The target is a DUF3757 domain-containing protein from Pseudomonas.

Target sequence: MLKHVMCMLVLVVCMAGQAQGNQFCPDKSKIQTGTGYFQYQASGVLWQGPKVEPGEFIHAFSGAVFAPQKGDDRRSGLVEKCVYTNQRDELVVLRPCLSDVASSMSLADSLHWERENTSFDQLVYLCKENQPGNCAFNVKDNRR

Starting minibinder sequence: LRERFRRAFNSLDPAERERIARRFGYDPDYRRRDERRYAYDRIVQSLYEQLSFFAPGLLARLAA

A model of the two together, with the target as the first chain:
């Protein structure tokens, strides 16, 4: 019996372009204050927060907001806000500033990002978690 | 609760309102033109929503 064509369809498994790991809002311990602003830079994203008030520090991560570029598309948009509270339970919001090579973001899981309509009939996805590691996304490498 | 928050927020000094809005990540440059009034109403509603999502304890204190 001739061994034939049991073509090992195993060759399609290597997806060479998926080497990027998941990304997250900065852990509170990594957020820098040396410029007078709450800031953190990683992976082509500058997370820019407000001016640091005297004695102010970030106490907790409260969640994140993803705004689709179009409709309800989880695969193209921005994590537009990383939301924290300070020691007085006041909001501190960090917003992304993307580099030239990083132009959009996509949600990395379906478990923690919940669909929500805002009062302006805009759709967002909310991640209401106390650990940034539960609000996973990816930053896309997007050539112009 | 939304209407009580709106009245409480509107009763703050303008500087305090701006400080809170900026901390929610609103860019002051959007406020300098004819959009100032419309942007303000949207900021107030957006603050209410985000506070209700992420800091309901703070929302309750502000609306008290």
């Amino acid at each position: 019996m001739l061994k034939h064509v049991m073509c090992m369809l195993v060759l399609v498994v290597c997806m060479a372009g998926q080497a990027q790991g998941n990304q997250f809002c900065p852990d509170k311990s990594k957020i820098q204050t040396g410029t007078g602003y709450f800031q953190y830079q990683a992976s082509g994203v500058l997370w820019q927060g407000p001016k640091v008030e005297p004695g102010e520090f970030i106490h907790a991560f409260s969640g994140a907001v993803f705004a689709p570029q179009k409709g309800d598309d989880r695969r193209s948009g921005l994590v537009e806000k990383c939301v924290y509270t300070n020691q007085r339970d006041e909001l501190v919001v960090l917003r992304p500033c993307l580099s030239d090579v990083a132009s959009s973001m996509s949600l990395a899981d379906s478990l923690h990002w919940e669909r929500e309509n805002t009062s302006f009939d805009q759709l967002v996805y909310l991640c209401k978690e106390n650990q940034p590691g539960n609000c996973a996304f990816n930053v896309k490498d997007n050539r112009r | 609760l939304r209407e009580r928050f709106r009245r409480a927020f509107n009763s703050l000094d303008p500087a305090e309102r701006e400080r809170i809005a900026r901390r929610f990540g609103y860019d002051p440059d959007y406020r300098r033109r004819d959009e100032r009034r419309y942007a303000y109403d949207r900021i107030v509603q957006s603050l209410y929503e985000q506070l209700s999502f992420f800091a309901p304890g703070l929302l309750a204190r502000l609306a008290a």

Nothing here was measured experimentally: all structures and binding effects are computational predictions.

## Trial 1

What happens when the starting binder, our first reference, takes Arg42→Tyr and Phe53→Leu in helix 3 and Ala55→Tyr in the following loop?

Prediction: It binds more weakly, and no reliable complex emerges. Phe53 had rested against target Glu116 and Leu126, its backbone hydrogen-bonded to Lys128, while Arg42 and Ala55 only grazed the target. Lost aromatic surface or crowding by the tyrosines could be responsible. The reference stays.

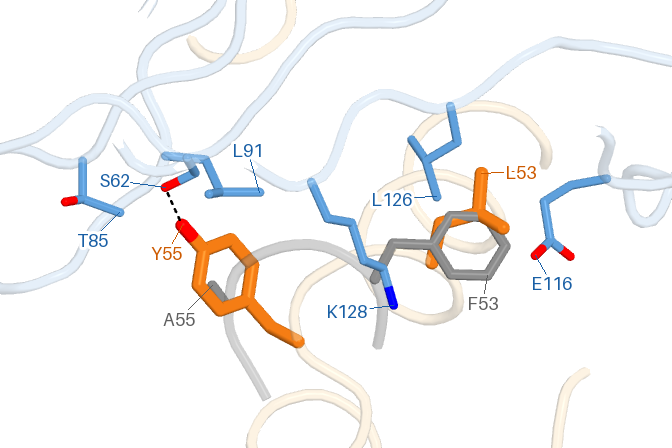
Phe53→Leu and Ala55→Tyr near target Leu91, Glu116 and Leu126, with old side chains gray, new ones orange and target residues blue. In every panel, a dashed line is a polar contact in that particular model; the text goes by what most predictions agree on, which may be fewer bonds.

## Trial 2

Does reversing a charge in helix 2, with Arg22→Glu, matter?

Prediction: Binding is essentially unchanged. Arginine brushed target Pro50, and glutamate sits against it more fully. Neither forms a salt bridge with the target, which may explain the indifference. The mutation is not kept.

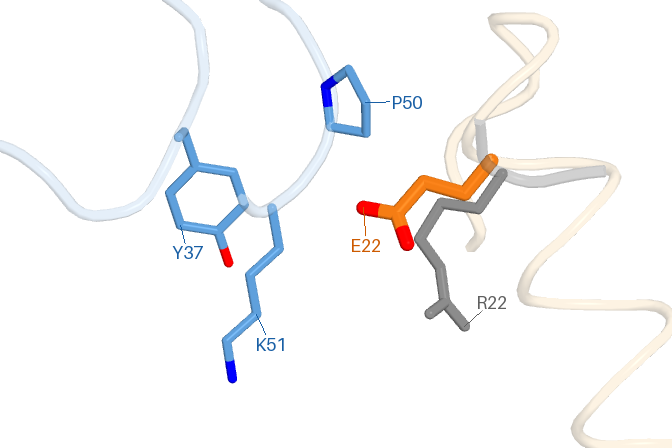
Arg22→Glu beside target Tyr37, Pro50 and Lys51.

## Trial 3

What if Arg22→Glu comes with Phe24→Leu, also in helix 2?

Prediction: The pair binds more tightly and becomes the reference. Glu22 again meets target Pro50, and Leu24 takes over phenylalanine's contact with target Leu91. Since Glu22 alone made little difference, leucine is the likely contributor, perhaps in concert with it. The smaller, branched side chain may fit this hydrophobic spot better.

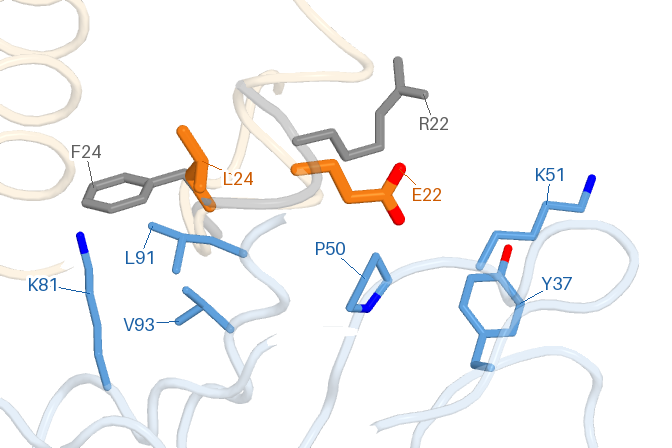
Phe24→Leu and Arg22→Glu near target Pro50, Leu91 and Val93.

## Trial 4

How do Arg19→Lys and Glu22→Gln in helix 2 fare alongside Asp27→Ser in the next loop?

Prediction: Binding is weaker, with no dependable placement on the target. Arg19 had formed a salt bridge with target Glu53, Glu22 lay against Pro50, and Asp27 skimmed Arg95. Lysine keeps the charge but lacks arginine's reach and forked hydrogen-bonding group, one possible cause among these changes. The reference holds.

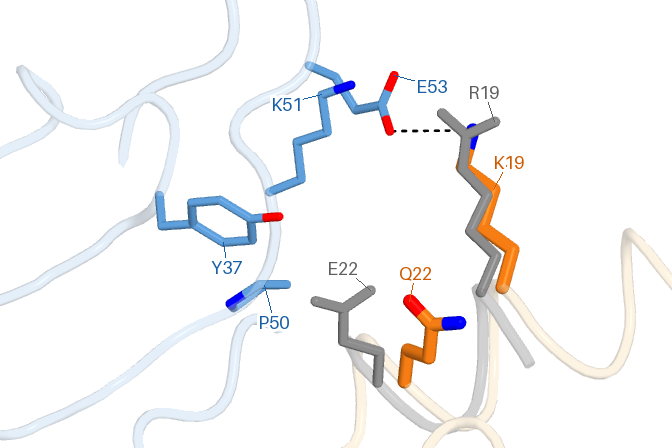
Glu22→Gln and Arg19→Lys near target Pro50 and Glu53.

## Trial 5

What follows from Arg23→Ser in helix 2, Gly25→Pro in the adjoining loop and Phe54→Ala in helix 3?

Prediction: The variant binds far more weakly, has no trustworthy pose and is dropped. Arg23 had made salt bridges to target Glu53 and Glu56, while Phe54 covered a strand surface formed by Ser62, Gly63, Val65, Val83 and Leu91. Serine and alanine are too short for those jobs. Proline also restricts the backbone where Gly25 lightly touched the target, so the blame cannot be divided.

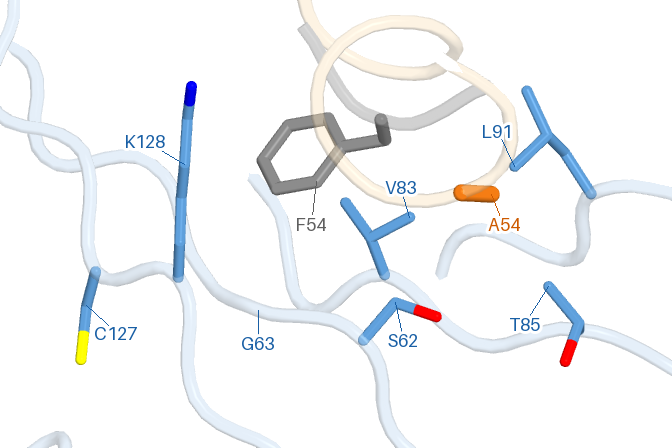
Phe54→Ala over target Ser62, Gly63, Val83 and Leu91.

## Trial 6

Can helix 3 take Gln45→Asn, Glu49→Asn and Phe54→Asn together?

Prediction: Binding is much weaker, and the binder's position becomes uncertain. Gln45 and Glu49 had hydrogen-bonded to target Ser119, which the shorter asparagine may struggle to reach. A small polar amide also seems a poor substitute for Phe54 on a largely nonpolar patch. None of these is kept.

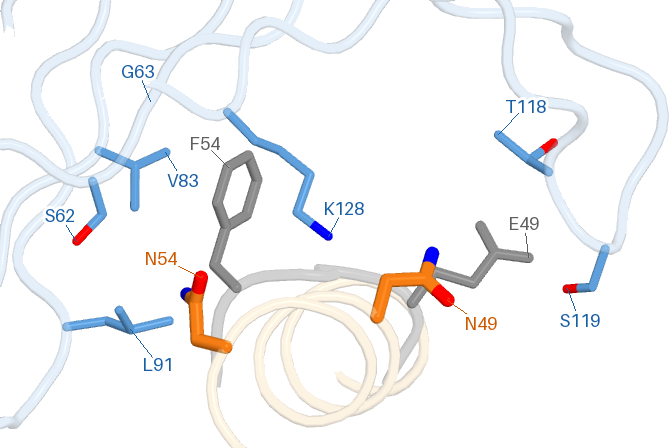
Phe54→Asn and Glu49→Asn near target Val83, Leu91 and Ser119, with the variant laid onto the reference pose.

## Trial 7

What does Leu58→Glu do in helix 4?

Prediction: This single mutation makes the design bind far more tightly, and it is carried forward. Leu58 had no lasting contact in the reference. Glu58 lies along target Glu90 and hydrogen-bonds to the backbone of Leu91, while binder Arg61 gains a hydrogen bond to the backbone of target Asp89. An acid beside acidic neighbours may look unpromising, but a carboxylate can accept a bond from an exposed backbone NH, which leucine's side chain cannot.

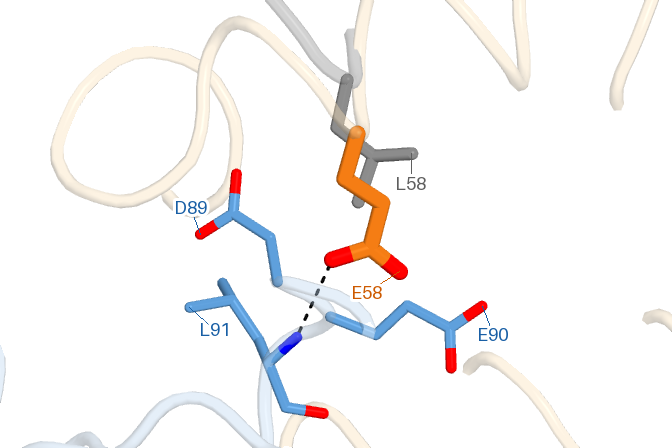
Leu58→Glu beside target Asp89, Glu90 and Leu91.

## Trial 8

Suppose Glu58→Leu is combined with Ala21→Phe in helix 2 and Leu47→Phe in helix 3. What then?

Prediction: The design binds more weakly and is set aside. Neither phenylalanine engages the target, and Leu58 only grazes target Asp89 and Glu90, giving up the bond to Leu91. Binder Tyr26 and Phe53 also lose hydrogen bonds. New salt bridges from binder Arg19 to target Glu90 and from Arg61 to Asp89 apparently cannot compensate.

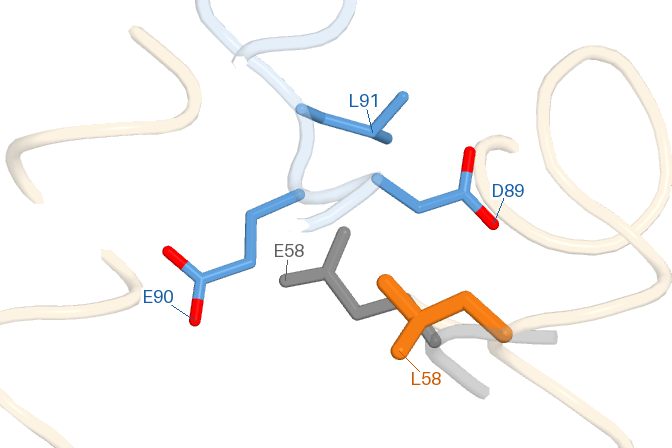
Glu58→Leu beside target Asp89, Glu90 and Leu91.

## Trial 9

Where do Arg19→Gln, Ala55→Pro and Glu58→Trp lead?

Prediction: With all three, the design is predicted to bind far more weakly, so the reference stands. Gln19 loses the salt bridge to target Glu53, Pro55 loses alanine's contact with Leu91, and Trp58 merely brushes Asp89. Binder Gly57 gains a backbone hydrogen bond to target Asp89, but Arg61 loses its bond there and Tyr26 leaves target Lys81. These losses probably add up.

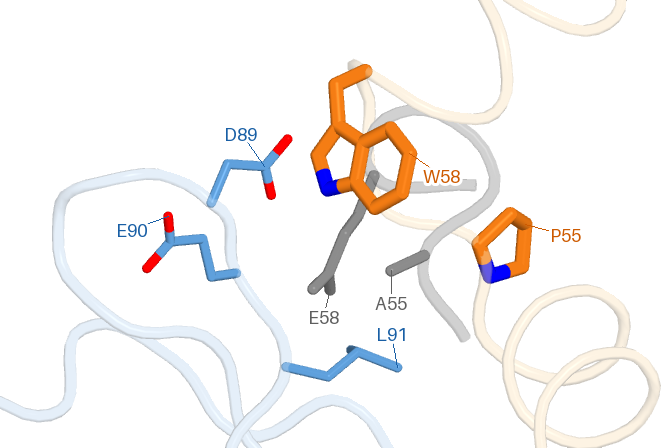
Glu58→Trp and Ala55→Pro near target Asp89, Glu90 and Leu91.

## Trial 10

What comes of Leu24→Glu with Gln45→Leu?

Prediction: Binding becomes much weaker, and both are discarded. Glu24 abandons the hydrophobic contact with target Leu91 and only skims Arg95. Leu45 still touches target Phe120 but cannot hydrogen-bond to Ser119. The binder shifts, breaking the backbone hydrogen bond between its Arg23 and target Val93. A charge at a hydrophobic spot is a plausible cause, though neither mutation was tried alone.

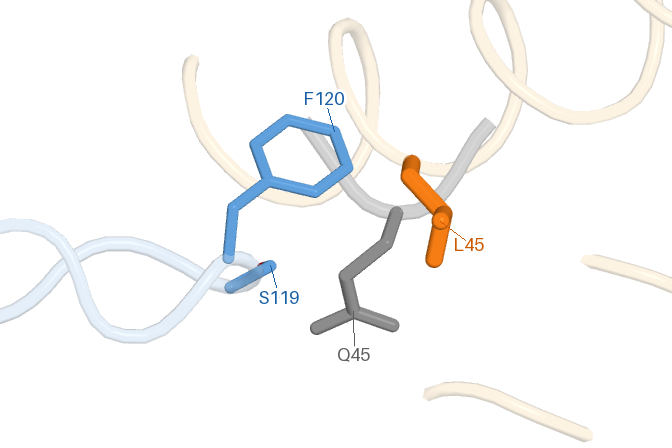
Gln45→Leu beside target Ser119 and Phe120.

## Trial 11

How does helix 2 respond to Arg19→Phe and Glu22→Gln?

Prediction: The binder holds far more weakly, with no reliable pose, and the reference remains. Phenylalanine cannot replace the salt bridge to target Glu53. Every variant so far that replaces Arg19 is predicted to bind more weakly, which suggests that arginine matters. It was never changed alone, however, and Gln22, at the contact with target Pro50, may contribute.

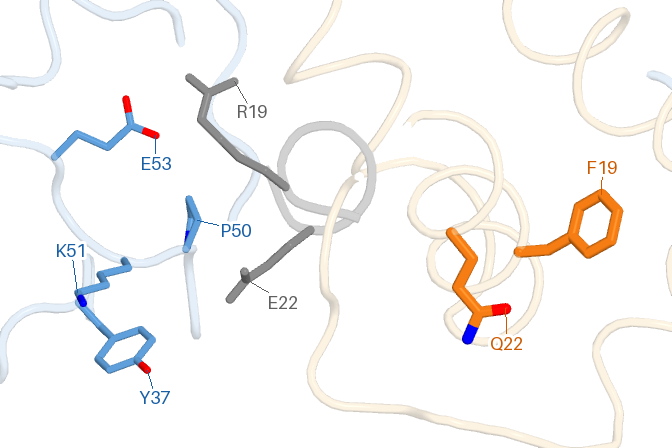
Glu22→Gln and Arg19→Phe near target Pro50 and Glu53, with the variant superimposed on the reference pose.

## Trial 12

What is the effect of Glu58→Met alone?

Prediction: The design binds more weakly, so Glu58 stays. Methionine is similarly long and flexible and rests against target Glu90 and Leu91, but the hydrogen bond to the Leu91 backbone is gone. Together with the leucine and tryptophan variants, this suggests that the polar bond matters more than filling the space.

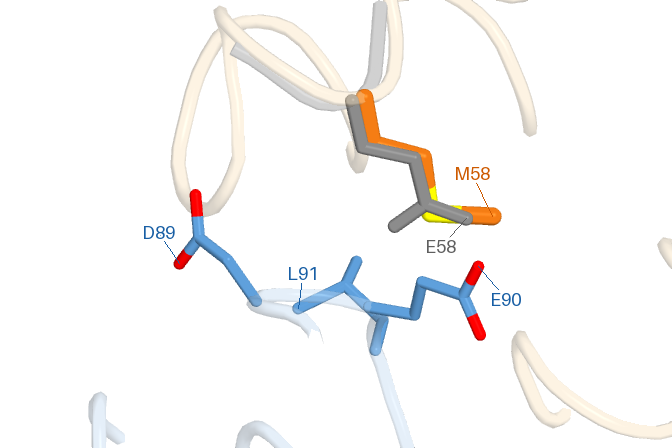
Glu58→Met beside target Asp89, Glu90 and Leu91.

## Trial 13

How does the binder fare with Gly25→Val, Arg42→Asn and Glu49→Asp?

Prediction: This variant is predicted to bind more weakly and goes no further. Each position keeps its target partners: Arg95 for Val25, Phe120 for Asn42, and Thr118 and Ser119 for Asp49. Yet the pose moves, and despite some new contacts, binder Arg23 loses its backbone bond to target Val93 and Tyr26 leaves Lys81. Shorter side chains or a stiffer loop may preserve local contacts at the expense of others.

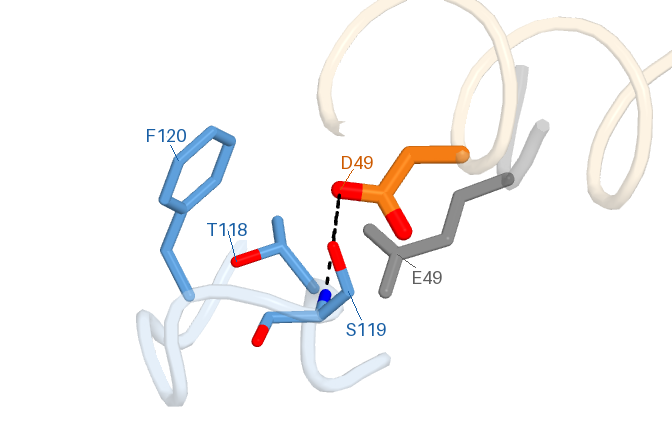
Glu49→Asp beside target Thr118, Ser119 and Phe120.

## Trial 14

Do Glu22→Thr and Phe53→Tyr make a difference?

Prediction: Binding stays about the same, as does the reference. Thr22 touches target Pro50 more lightly, and binder Phe54 gains contact with target Lys128. Tyr53 retains phenylalanine's contacts with target Glu116, Leu126 and Lys128, so its added hydroxyl seems tolerated without finding a new partner.

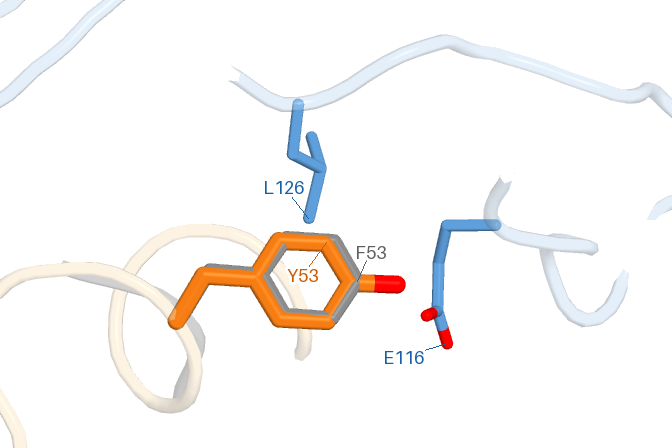
Phe53→Tyr beside target Glu116 and Leu126.

## Trial 15

What about Gln50→His in helix 3 with Arg61→Ala in helix 4?

Prediction: The pair binds far more weakly and is not retained. His50 lies against target Lys81 as glutamine did, but Ala61 loses arginine's hydrogen bonds to the backbone of target Arg88 and Asp89. Losing the long hydrogen-bond donor is the more visible explanation, though histidine was not tested separately.

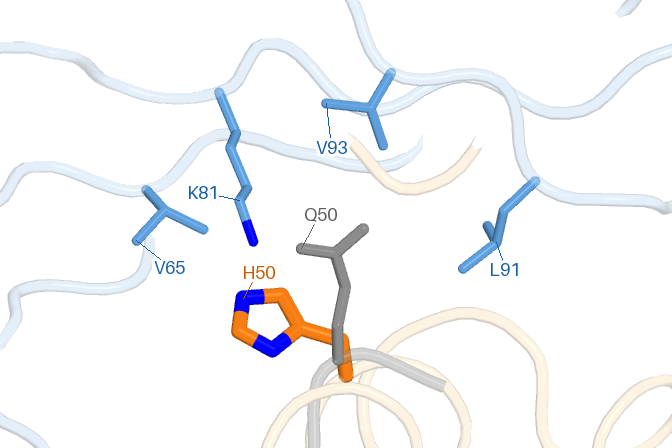
Gln50→His near target Val65, Lys81, Leu91 and Val93.

## Trial 16

What results from Gln50→Val, Phe53→Arg and Ala55→Gly?

Prediction: Binding is tighter, and all three enter the reference. Arg53 preserves the contacts with target Leu126 and Lys128 while adding a salt bridge to Glu116 and a hydrogen bond to the Asn117 backbone. Val50 still meets target Lys81, and Gly55 eases away from Leu91. Elsewhere, binder Phe54 reaches target Lys128 and Arg61 forms a salt bridge with Asp89, while Tyr26 loses its hydrogen bond to Lys81. Arginine's long stem and charged tip seem well matched to this mixed surface, but its share of the gain is not isolated.

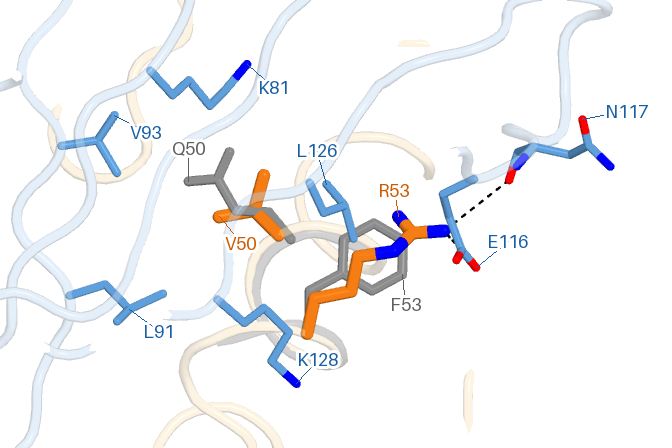
Phe53→Arg and Gln50→Val near target Lys81, Glu116, Asn117 and Leu126.

## Trial 17

How do Glu22→Lys, Arg42→Gln and Gly55→Leu play out?

Prediction: The design binds much more weakly, leaving the reference in place. Lys22 only grazes target Pro50, and Gln42 keeps the contact with Phe120. Leu55 now presses on target Leu91, but binder Phe54 loses that contact and Glu58 loses its hold on Glu90 and Leu91. The larger loop residue may be displacing more valuable neighbours.

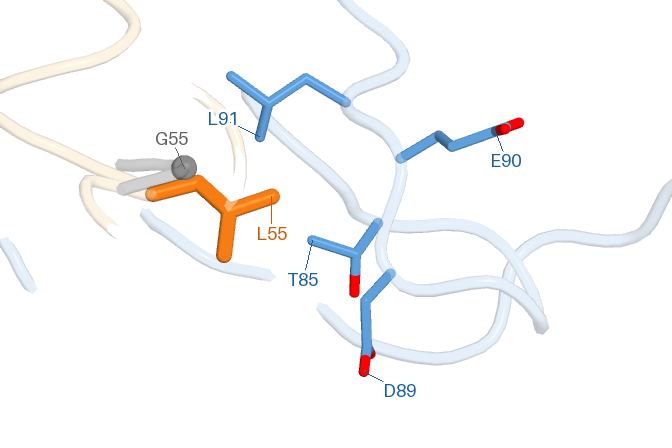
Gly55→Leu near target Thr85, Asp89, Glu90 and Leu91.

## Trial 18

What happens with Leu1→Met at the N-terminus and Ile43→Leu and Ser52→Ala in helix 3?

Prediction: This variant binds more tightly and becomes the reference. None of these positions makes lasting contact with the target, before or after, so contacts do not explain the gain. Leucine and alanine generally favor helices more than isoleucine and serine do, and might steady helix 3.

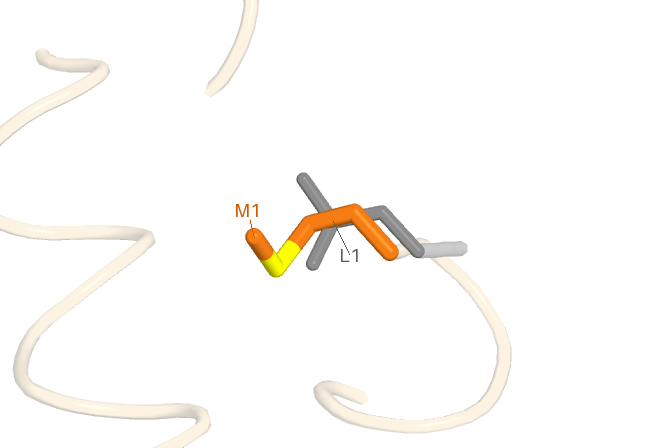
Leu1→Met, with no target residue close enough to be drawn.

## Trial 19

How does helix 3 respond to Arg36→Glu and Gln45→Asp?

Prediction: There is no appreciable change in binding, and neither is adopted. Position 36 stays out of contact. Asp45 still touches target Phe120 but loses the hydrogen bond to Ser119, suggesting that this bond is dispensable here, unless Glu36 offsets the loss.

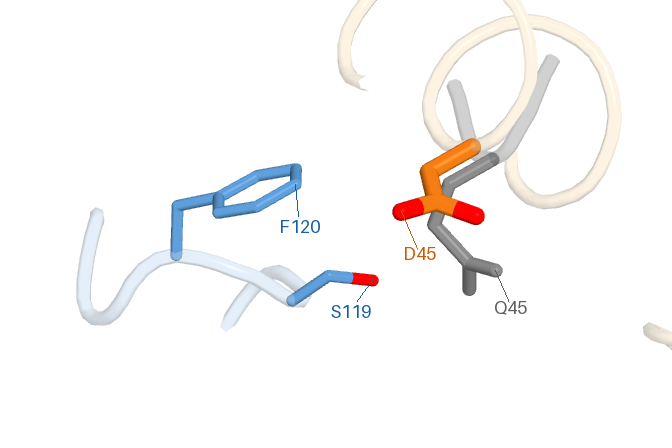
Gln45→Asp beside target Ser119 and Phe120.

## What this target wants

The best design comes from trial 18 and is predicted to bind far more tightly than the start, with a confidently modelled interface. It carries Leu1→Met, Arg22→Glu, Phe24→Leu, Ile43→Leu, Gln50→Val, Ser52→Ala, Phe53→Arg, Ala55→Gly and Leu58→Glu.

Final sequence: MRERFRRAFNSLDPAERERIAERLGYDPDYRRRDERRYAYDRLVQSLYEVLARFGPGELARLAA

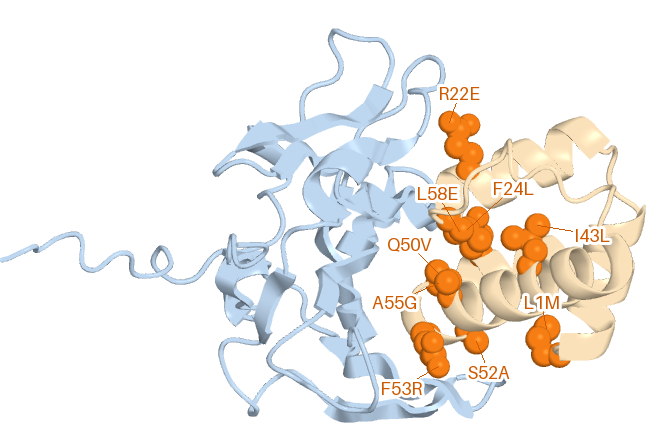
The final complex, with the target pale blue, the binder pale orange and side chains that differ from the start as orange spheres.

The predictions favor a hydrophobic centre: binder Leu24 and Leu51 against target Leu91, and the ring of Phe54 across the strand surface around Gly63, Val65 and Val83. Around it, they favor long polar side chains. The clearest case, supported by single mutations, is binder Glu58 bonding to the backbone of target Leu91. Combined mutations support arginines facing the target's acids: Arg19 and Arg23 at Glu53, Arg53 at Glu116, and Arg61 at Asp89. Binder Glu49 holds target Ser119, while positions 22 and 45 appear more forgiving.

The predictions argue against nonpolar residues at binder position 58. More tentatively, since these changes came in groups, they disfavor trimming Phe54, Arg23 or Arg61, replacing Arg19, putting an acid at 24, and swapping the loop glycines at 25 and 55 for bulky or rigid residues.